The target is an RNase III domain-containing protein from Rhodotorula.

Target sequence: MDIEERLKALRNKAPSLHFYSHLAKGLATTALTHSSLSATHNNTELARLGEAVSRAVATKALYLAPGPHTGSEYNSLALAFSTKALSPIARDIELDKVLRVGRGTSHVSDEMVSRALVALLGALELASGPDALLTALKELGILKLPEARDDLSDGVHRFSVDGGEVRVEPL

Starting antibody Fv, with heavy chain (HC) and light chain (LC) each numbered sequentially: VH: QVQLQQSGTELMRPGASVKISCKAFGYTFTNYVMNWMKQRPGQGLDWIGYIYPLKNIITNNRKFKGKATLTVDRSSSTAYMELSSLTSEDSAVYYCARPRYLTDPFAYWGQGTLVTVSA VL: DIVLTQSPTYLAVSLGQRATISCRASESLSYFDINLLHWYQQKPGQPPKLLIYRASNLESGIPARFSGSGSRTDFTLTINPVETDDVATYYCQQSLSDTVTFGSGTKLEIK

The predicted pose of the binder on its target:
Amino acid sequence: MDIEERLKALRNKAPSLHFYSHLAKGLATTALTHSSLSATHNNTELARLGEAVSRAVATKALYLAPGPHTGSEYNSLALAFSTKALSPIARDIELDKVLRVGRGTSHVSDEMVSRALVALLGALELASGPDALLTALKELGILKLPEARDDLSDGVHRFSVDGGEVRVEPL
Amino acid sequence: QVQLQQSGTELMRPGASVKISCKAFGYTFTNYVMNWMKQRPGQGLDWIGYIYPLKNIITNNRKFKGKATLTVDRSSSTAYMELSSLTSEDSAVYYCARPRYLTDPFAYWGQGTLVTVSA
Amino acid sequence: DIVLTQSPTYLAVSLGQRATISCRASESLSYFDINLLHWYQQKPGQPPKLLIYRASNLESGIPARFSGSGSRTDFTLTINPVETDDVATYYCQQSLSDTVTFGSGTKLEIK
Repeated sequence: MDIEERLKALRNKAPSLHFYSHLAKGLATTALTHSSLSATHNNTELARLGEAVSRAVATKALYLAPGPHTGSEYNSLALAFSTKALSPIARDIELDKVLRVGRGTSHVSDEMVSRALVALLGALELASGPDALLTALKELGILKLPEARDDLSDGVHRFSVDGGEVRVEPL
Repeated sequence: QVQLQQSGTELMRPGASVKISCKAFGYTFTNYVMNWMKQRPGQGLDWIGYIYPLKNIITNNRKFKGKATLTVDRSSSTAYMELSSLTSEDSAVYYCARPRYLTDPFAYWGQGTLVTVSA
Repeated sequence: DIVLTQSPTYLAVSLGQRATISCRASESLSYFDINLLHWYQQKPGQPPKLLIYRASNLESGIPARFSGSGSRTDFTLTINPVETDDVATYYCQQSLSDTVTFGSGTKLEIK
């Protein structure tokens, strides 16, 4: 399977992970390259970037969403980038089937597929910026933001968390 | 604030070479490609190519192969374009432009450099 | 190379009216749901200025009277209402191909 076939398969499952320029396709190729295939040109550094920028974009999006927001919500967001959280998402988009691995690699582990996913997010941010990354985080289900409530359109609402009722004060 | 400052007007004779500069301010120079465009008087825009300063990757328009040479000096955050074997067809305003993201759209432009080649 | 054909070449519009500029590509500019077509304004003696990117996204600092629409091969820049500051040449540009191309331009005048 060549790189164009891999990118097409990826786009069919995850439309937000799009790479249209040859530089962007080069970044995506690096993101899809596990260290077992190439020790010098692999996704390890790109994955570090991808995790860092994704956490930043996601945290900013939560901060700017209609609030207030709890420390528990921020903690849940931090855990969204764990291997345990990411590997099911990566497998749902069949990232394990397009990952480039060495000849001695018979199985794609959860760590391998999760690293590739965050590396693709890093490639996307470099190629298309933080708004494209935000769209991908939402569409992949990594970032779940509270929706604006229609009952908040009146300007004054009250919610309490201590008795099952939540009060939301307008700003 | 992102700013691209180009070198001044060049008055040249046929057969000479000229090297024009584009100095970048207000951003990390190596994060974005630098594009170059040609615009002859009263005419549209021709894309010459770009250079990615981080990896020194160059993509040229086939029309300018052998005519234009793109380089960078990372230490001075400056991109260069050299035009060789000048003819009157090279008389134009030349622009550098930085994309908003890695390659597009062209959000920031230099002020332009007029090159005049007289017989 | 992808050819971008703009129409009209010259457009005269009364102040306060709507101007419509067309750009047609020789092949689709769509990458799935993304249309890699951008619009620029250029006044004499100035560099081009980005107005609209990816067919329909308004660049920061550009007045809301500028809008873009279209997909695949057919794209439109709309200025409504036209003001005196809009006298300029307008270019479309594609970034789908590794070789970037521009349209031939449309000059907008106030009649």

All structures and binding effects here are computed rather than measured, so they may be mistaken.

## Variant 1

Is predicted binding gained or reduced with HC Val33Pro? Gained.

In CDR-H1, the valine only grazes target Leu23, whereas proline packs against it, suggesting that the compact ring fits this hydrophobic side chain better. CDR-H3 also shifts: HC Leu102 trades target Leu23 for Leu126, HC Thr103 trades it for Ser21 and Ala24, and HC Asp104 stops packing against target Tyr20. This variant becomes the baseline.

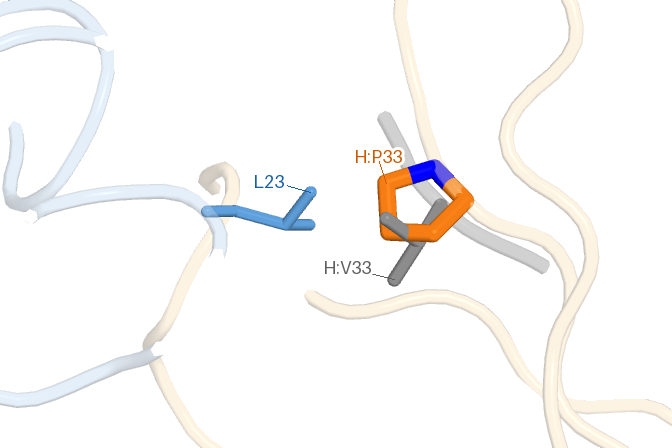
HC Val33Pro beside target Leu23, with the old side chain gray, the new one orange and the target blue. In every panel, a dashed line is a polar contact in that particular model; the discussion ignores those that don't recur across predictions.

## Variant 2

True or false: HC Thr103Ser with LC Asp98Glu weakens predicted binding. False, it becomes stronger.

In CDR-H3, serine keeps the backbone-to-backbone hydrogen bond with target Ala127, gives up packing on Ala24, and now rests against Tyr20 and hydrogen-bonds to Ser21. In CDR-L3, the longer glutamate hydrogen-bonds to target His22, which aspartate hardly reaches. Elsewhere, LC Asp33 gains a salt bridge to target Arg11, while LC Tyr31 loses packing on target Arg11 and His18. Either edit could account for the gain, and both enter the baseline.

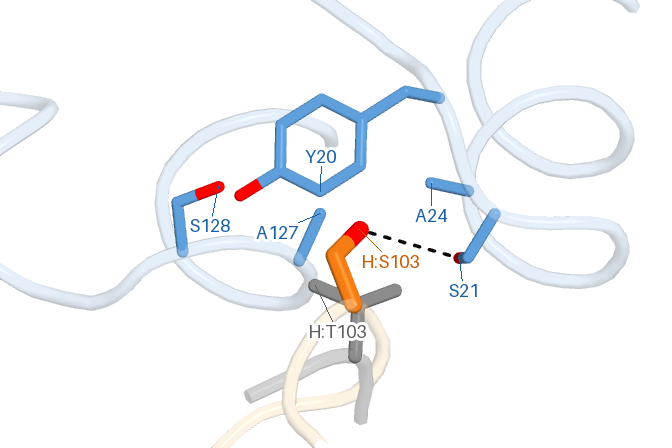
HC Thr103Ser among target Tyr20, Ser21, Ala24 and Ala127.

## Variant 3

Is modelled binding preserved, improved or reduced following HC Tyr50Ile and LC Phe32Gln? Reduced.

The CDR-H2 tyrosine lies against target Leu23, which the smaller isoleucine only brushes. In CDR-L1, glutamine stays on target Arg11 and adds a backbone hydrogen bond to it, but loses Lys8. The LC Asp33 salt bridge also disappears. Lost packing at either site is a plausible cause, and the baseline stands.

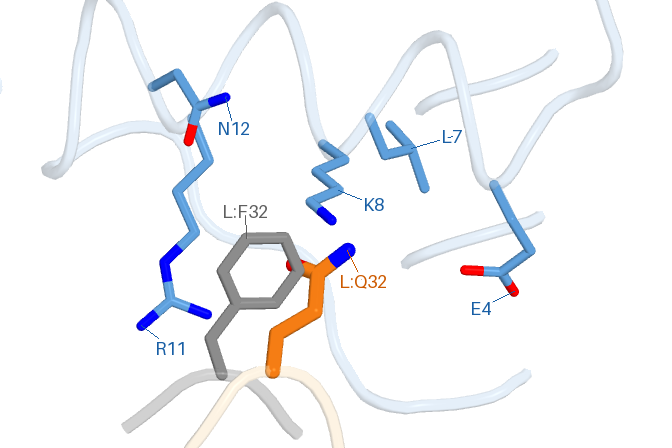
LC Phe32Gln near target Lys8 and Arg11.

## Variant 4

Is computed binding gained or reduced with HC Tyr50Arg, HC Tyr52Phe, HC Leu102Phe and LC Phe32Leu? Greatly reduced.

In the baseline, both tyrosines touch target Leu23, HC Leu102 nestles among target Leu27, Leu126 and Ala127, and LC Phe32 covers target Lys8 and Arg11. The variant has no reliable placement, so its contacts are unknown. A charge beside Leu23 or a bulky ring at HC 102 may be to blame. None of the edits is kept.

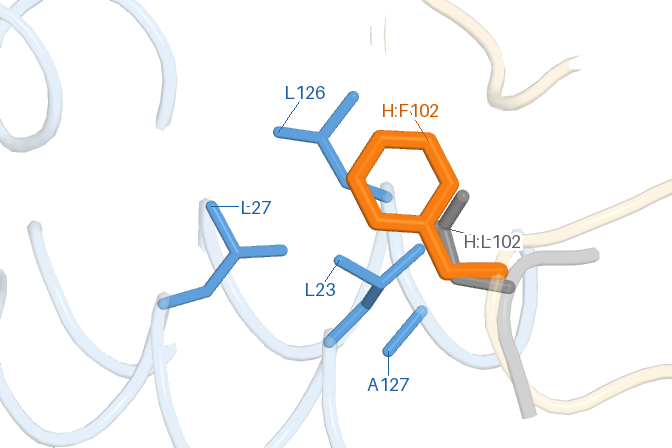
HC Leu102Phe with target Leu23, Leu27, Leu126 and Ala127.

## Variant 5

True or false: HC Asn31Tyr, HC Ile57Asp, HC Ser103Pro and LC Ile34Val are predicted to make a weaker binder. True, and by a wide margin.

No convincing complex emerges. In the baseline, HC Asn31 has no stable contact, HC Ile57 skims target Leu23, and LC Ile34 touches target Tyr20. HC Ser103 hydrogen-bonds to target Ser21 and Ala127, so proline, lacking both a hydroxyl and a backbone NH, is a reasonable suspect. The baseline is unchanged.

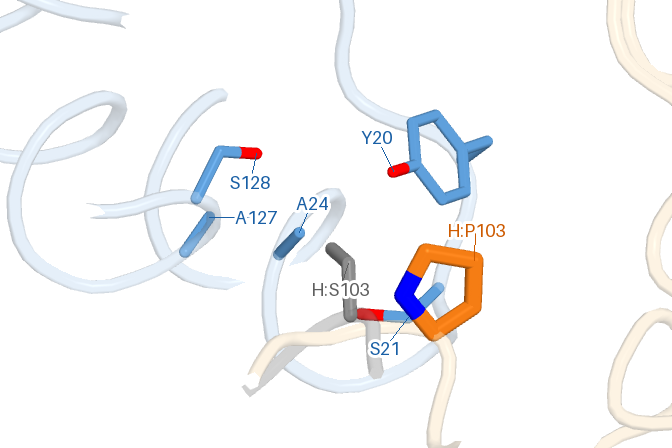
HC Ser103Pro, laid onto the earlier design's pose, near target Tyr20, Ser21 and Ala127.

## Variant 6

Is predicted binding preserved, improved or reduced following HC Tyr101Glu? Sharply reduced.

This CDR-H3 tyrosine lies across target Ser128, Gly129 and Pro130, and with glutamate the antibody no longer docks with any certainty. As the only edit, it carries the blame. A broad ring probably suits this stretch of small residues better than a flexible, charged side chain does. Tyrosine stays.

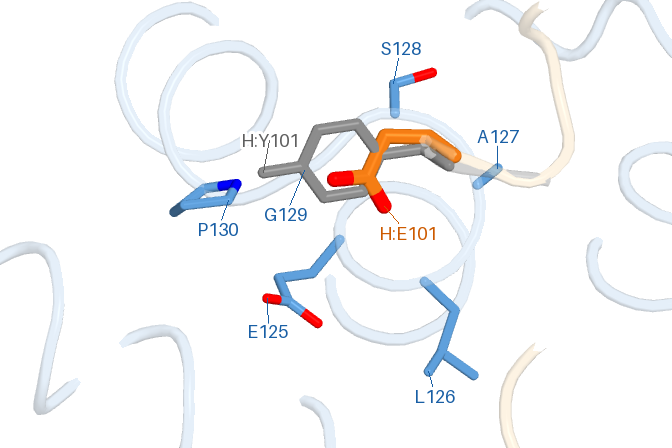
HC Tyr101Glu beside target Glu125 through Pro130.

## Variant 7

Is binding expected to be gained or reduced with HC Leu102Ser, HC Ser103Gly, LC Tyr31Phe and LC Phe32Trp? Reduced, severely.

The HC edits remove the hydrophobic side chain facing target Leu27 and Leu126 and the hydroxyl near Ser21. The LC edits alter the rings that meet target Tyr20, Lys8 and Arg11. A stripped, more flexible CDR-H3 could explain the loss, but there is no trustworthy bound structure to check. The edits are dropped.

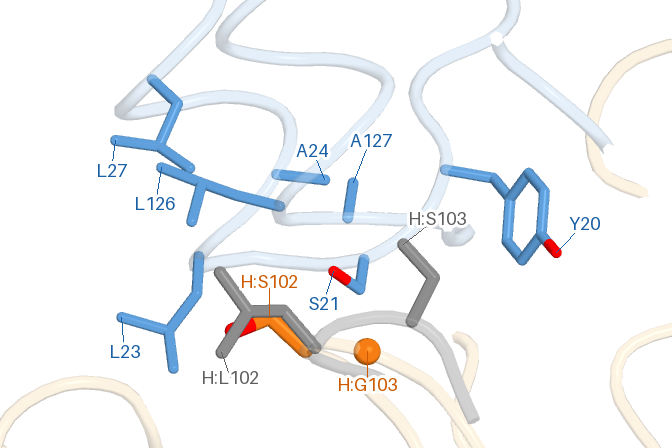
HC Leu102Ser and Ser103Gly, laid onto the earlier design's pose, with target Tyr20, Ser21, Leu27 and Leu126.

## Variant 8

True or false: HC Asp104Asn, LC Phe32Leu, LC Ile34Val and LC Asn35Asp weaken modelled binding. False, they strengthen it.

HC Asn104 lightly touches target Ala127 and Ser128, where aspartate has no lasting contact. LC Leu32 retains target Lys8 and Arg11 and adds a backbone hydrogen bond to the latter. LC Val34 still meets target Tyr20, and LC 35 has no stable contact before or after.

Nearby, HC Tyr101 and Ser103 take over packing on target Ala127 from HC Leu102, and the serine's hydrogen bond moves from target Ser21 to the Tyr20 backbone. The LC Asp33 salt bridge is lost, so it appears dispensable. Removing the charge at HC 104 may help CDR-H3 settle, though no edit is isolated. All four join the baseline.

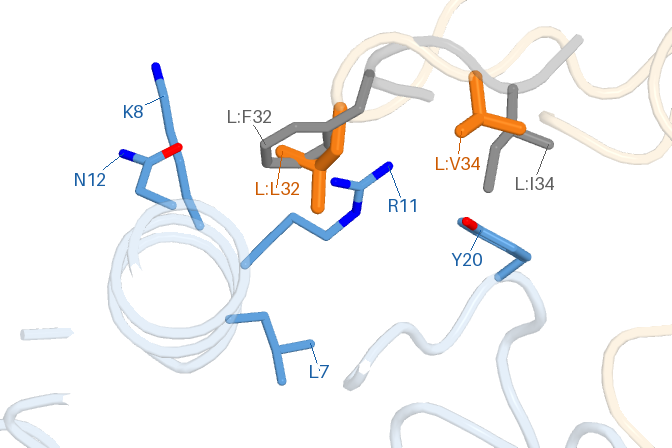
LC Phe32Leu and Ile34Val with target Lys8, Arg11 and Tyr20.

## Variant 9

Is computed binding preserved, improved or reduced following HC Ile57Phe, HC Tyr101Thr, HC Ser103Leu and LC Tyr31Val? Much reduced.

HC Ile57 is marginal in the baseline, but HC Tyr101 spans target Ala127 to Pro130, HC Ser103 bridges target Tyr20 and Ala127, and LC Tyr31 meets target Glu4, Tyr20 and Lys25. Losing both rings while enlarging the serine may be why no dependable binding mode appears. The baseline holds.

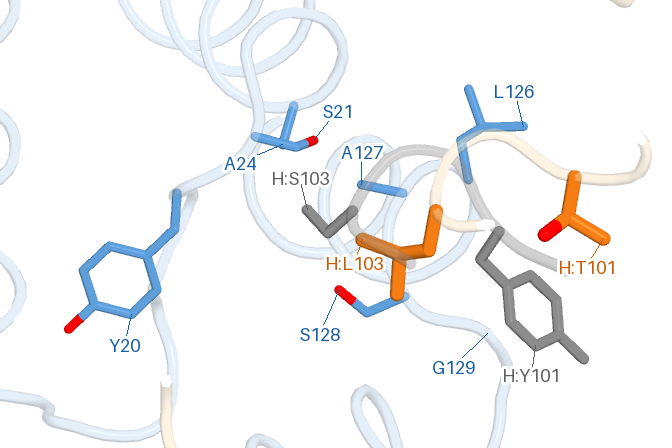
HC Ser103Leu and Tyr101Thr near target Tyr20, Ala127, Ser128 and Gly129.

## Variant 10

Is predicted binding gained or reduced with HC Asn104Ser and LC Glu98Ile? Heavily reduced.

The baseline asparagine only skims the target, while the glutamate packs against target His22 and hydrogen-bonds to it through its own backbone. Branched, nonpolar isoleucine may suit that site poorly, or serine may unsettle CDR-H3. The variant's placement is too uncertain to tell, and neither edit is kept.

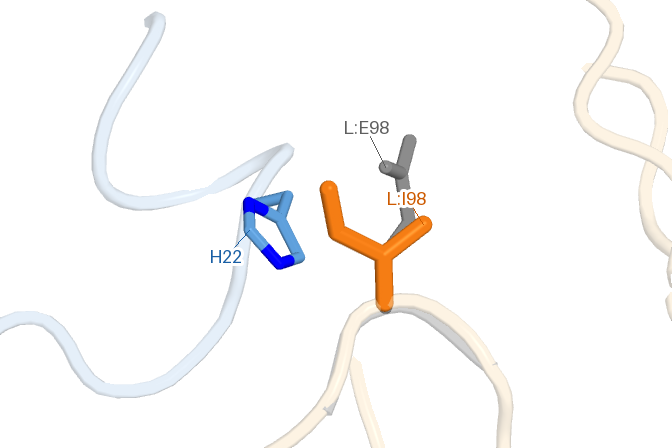
LC Glu98Ile, laid onto the earlier design's pose, beside target His22.

## Variant 11

True or false: HC Tyr50Val, HC Ser103Ile, LC Leu36Arg and LC Glu98Asp lower the expected affinity. True, it falls steeply.

These edits shrink the side chains facing target Leu23 and His22, add bulk between Tyr20 and Ala127, and put a charge where LC Leu36 rests on target Tyr20. Any of these could hurt, and no well-defined complex remains to distinguish them. The baseline stays.

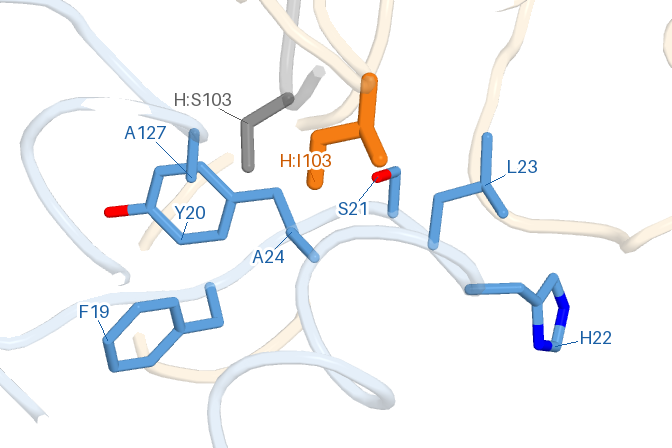
HC Ser103Ile, laid onto the earlier design's pose, among target Tyr20, Ser21, Ala24 and Ala127.

## Variant 12

Is modelled binding preserved, improved or reduced following HC Pro33Ala, HC Ser103Thr, LC Leu32Phe and LC Val34Ile? Greatly reduced.

Alanine removes the ring that meets target Leu23. The other edits restore starting residues at positions facing target Ala127, Arg11 and Tyr20. Those residues dock in earlier designs, so the contacts do not fully explain why this combination finds no reliable fit. It is set aside.

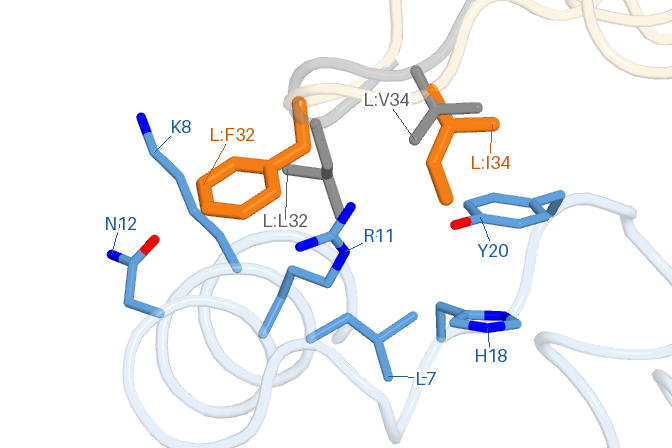
LC Leu32Phe and Val34Ile, laid onto the earlier design's pose, with target Lys8, Arg11 and Tyr20.

## Variant 13

Is computed binding gained or reduced with HC Ser103Leu and LC Glu98Asp? Reduced, by a large margin.

No credible bound arrangement is found. Leucine may crowd the space where serine hydrogen-bonds to the backbones of target Tyr20 and Ala127, while aspartate shortens the reach toward His22. Since the starting design docks with aspartate, leucine is the likelier cause. Neither edit is carried forward.

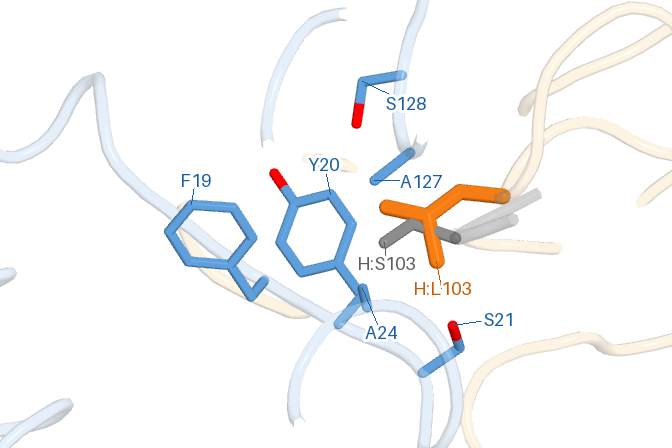
HC Ser103Leu near target Tyr20, Ser21, Ala24 and Ala127.

## Variant 14

True or false: HC Ile58Thr, HC Tyr101His, LC Leu32Tyr and LC Glu98Asp make a weaker predicted binder. True, a far weaker one.

HC 58 makes no stable contact either way. HC His101 keeps target Ala127 to Gly129 but misses Pro130. LC Tyr32 hydrogen-bonds to target Arg11 but leaves Lys8, and LC Asp98 touches target His22 without the hydrogen bond. LC Tyr31 also loses packing on target Glu4. These small losses may add up, though none clearly explains so large a drop. The baseline remains.

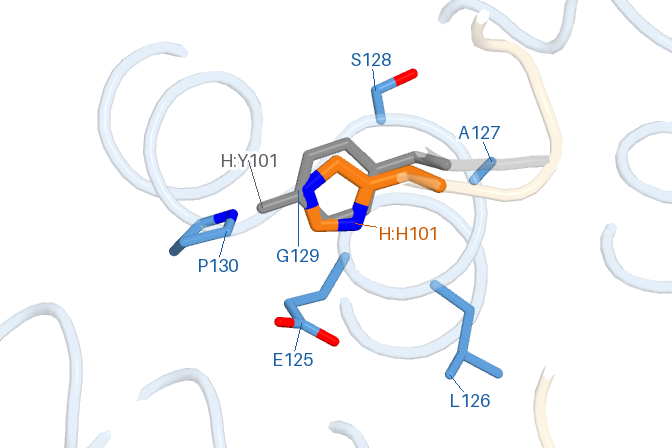
HC Tyr101His beside target Ala127, Ser128, Gly129 and Pro130.

## The resulting design

Variant 8 is the best overall, carrying HC Val33Pro, Thr103Ser and Asp104Asn with LC Phe32Leu, Ile34Val, Asn35Asp and Asp98Glu. Its predicted binding is far better than the starting design's, and its interface is modelled with moderate confidence.

Final sequence: VH: QVQLQQSGTELMRPGASVKISCKAFGYTFTNYPMNWMKQRPGQGLDWIGYIYPLKNIITNNRKFKGKATLTVDRSSSTAYMELSSLTSEDSAVYYCARPRYLSNPFAYWGQGTLVTVSA VL: DIVLTQSPTYLAVSLGQRATISCRASESLSYLDVDLLHWYQQKPGQPPKLLIYRASNLESGIPARFSGSGSRTDFTLTINPVETDDVATYYCQQSLSETVTFGSGTKLEIK

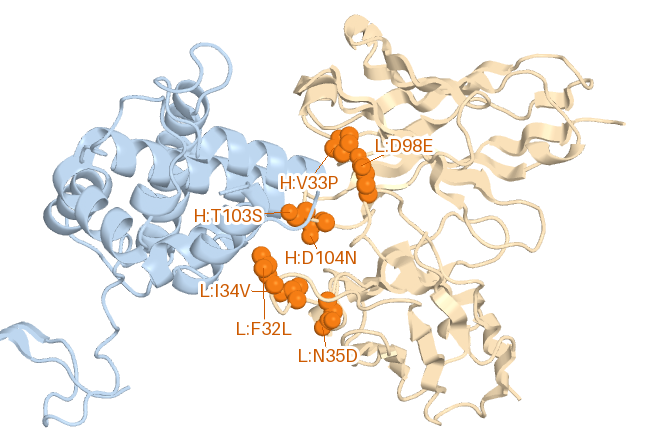
The final complex, with the target pale blue, the binder pale orange and the side chains that differ from the start as orange spheres.

What does this target want from a binder? The predictions favor a CDR-H3 that hydrogen-bonds to the backbone of target Leu126 and Ala127, with tyrosine at HC 101 reaching target Pro130, leucine at HC 102 against target Leu27 and Leu126, and a small, polar serine at HC 103. Around target Leu23, they favor rings: HC Pro33, Tyr50 and Tyr52.

On the light chain, they favor LC Tyr31, Val34, Leu36 and Arg54 packed around target Tyr20, leucine at LC 32 along target Lys8 and Arg11, and glutamate's reach at LC 98 for target His22.

They disfavor glutamate at HC 101, and combinations that replace HC Tyr50, Tyr101 or Leu102, replace LC Glu98, or put a bulky residue, proline or glycine at HC 103. Only HC Val33Pro and Tyr101Glu are tested alone, so the other preferences are inferred from grouped edits and modelled contacts.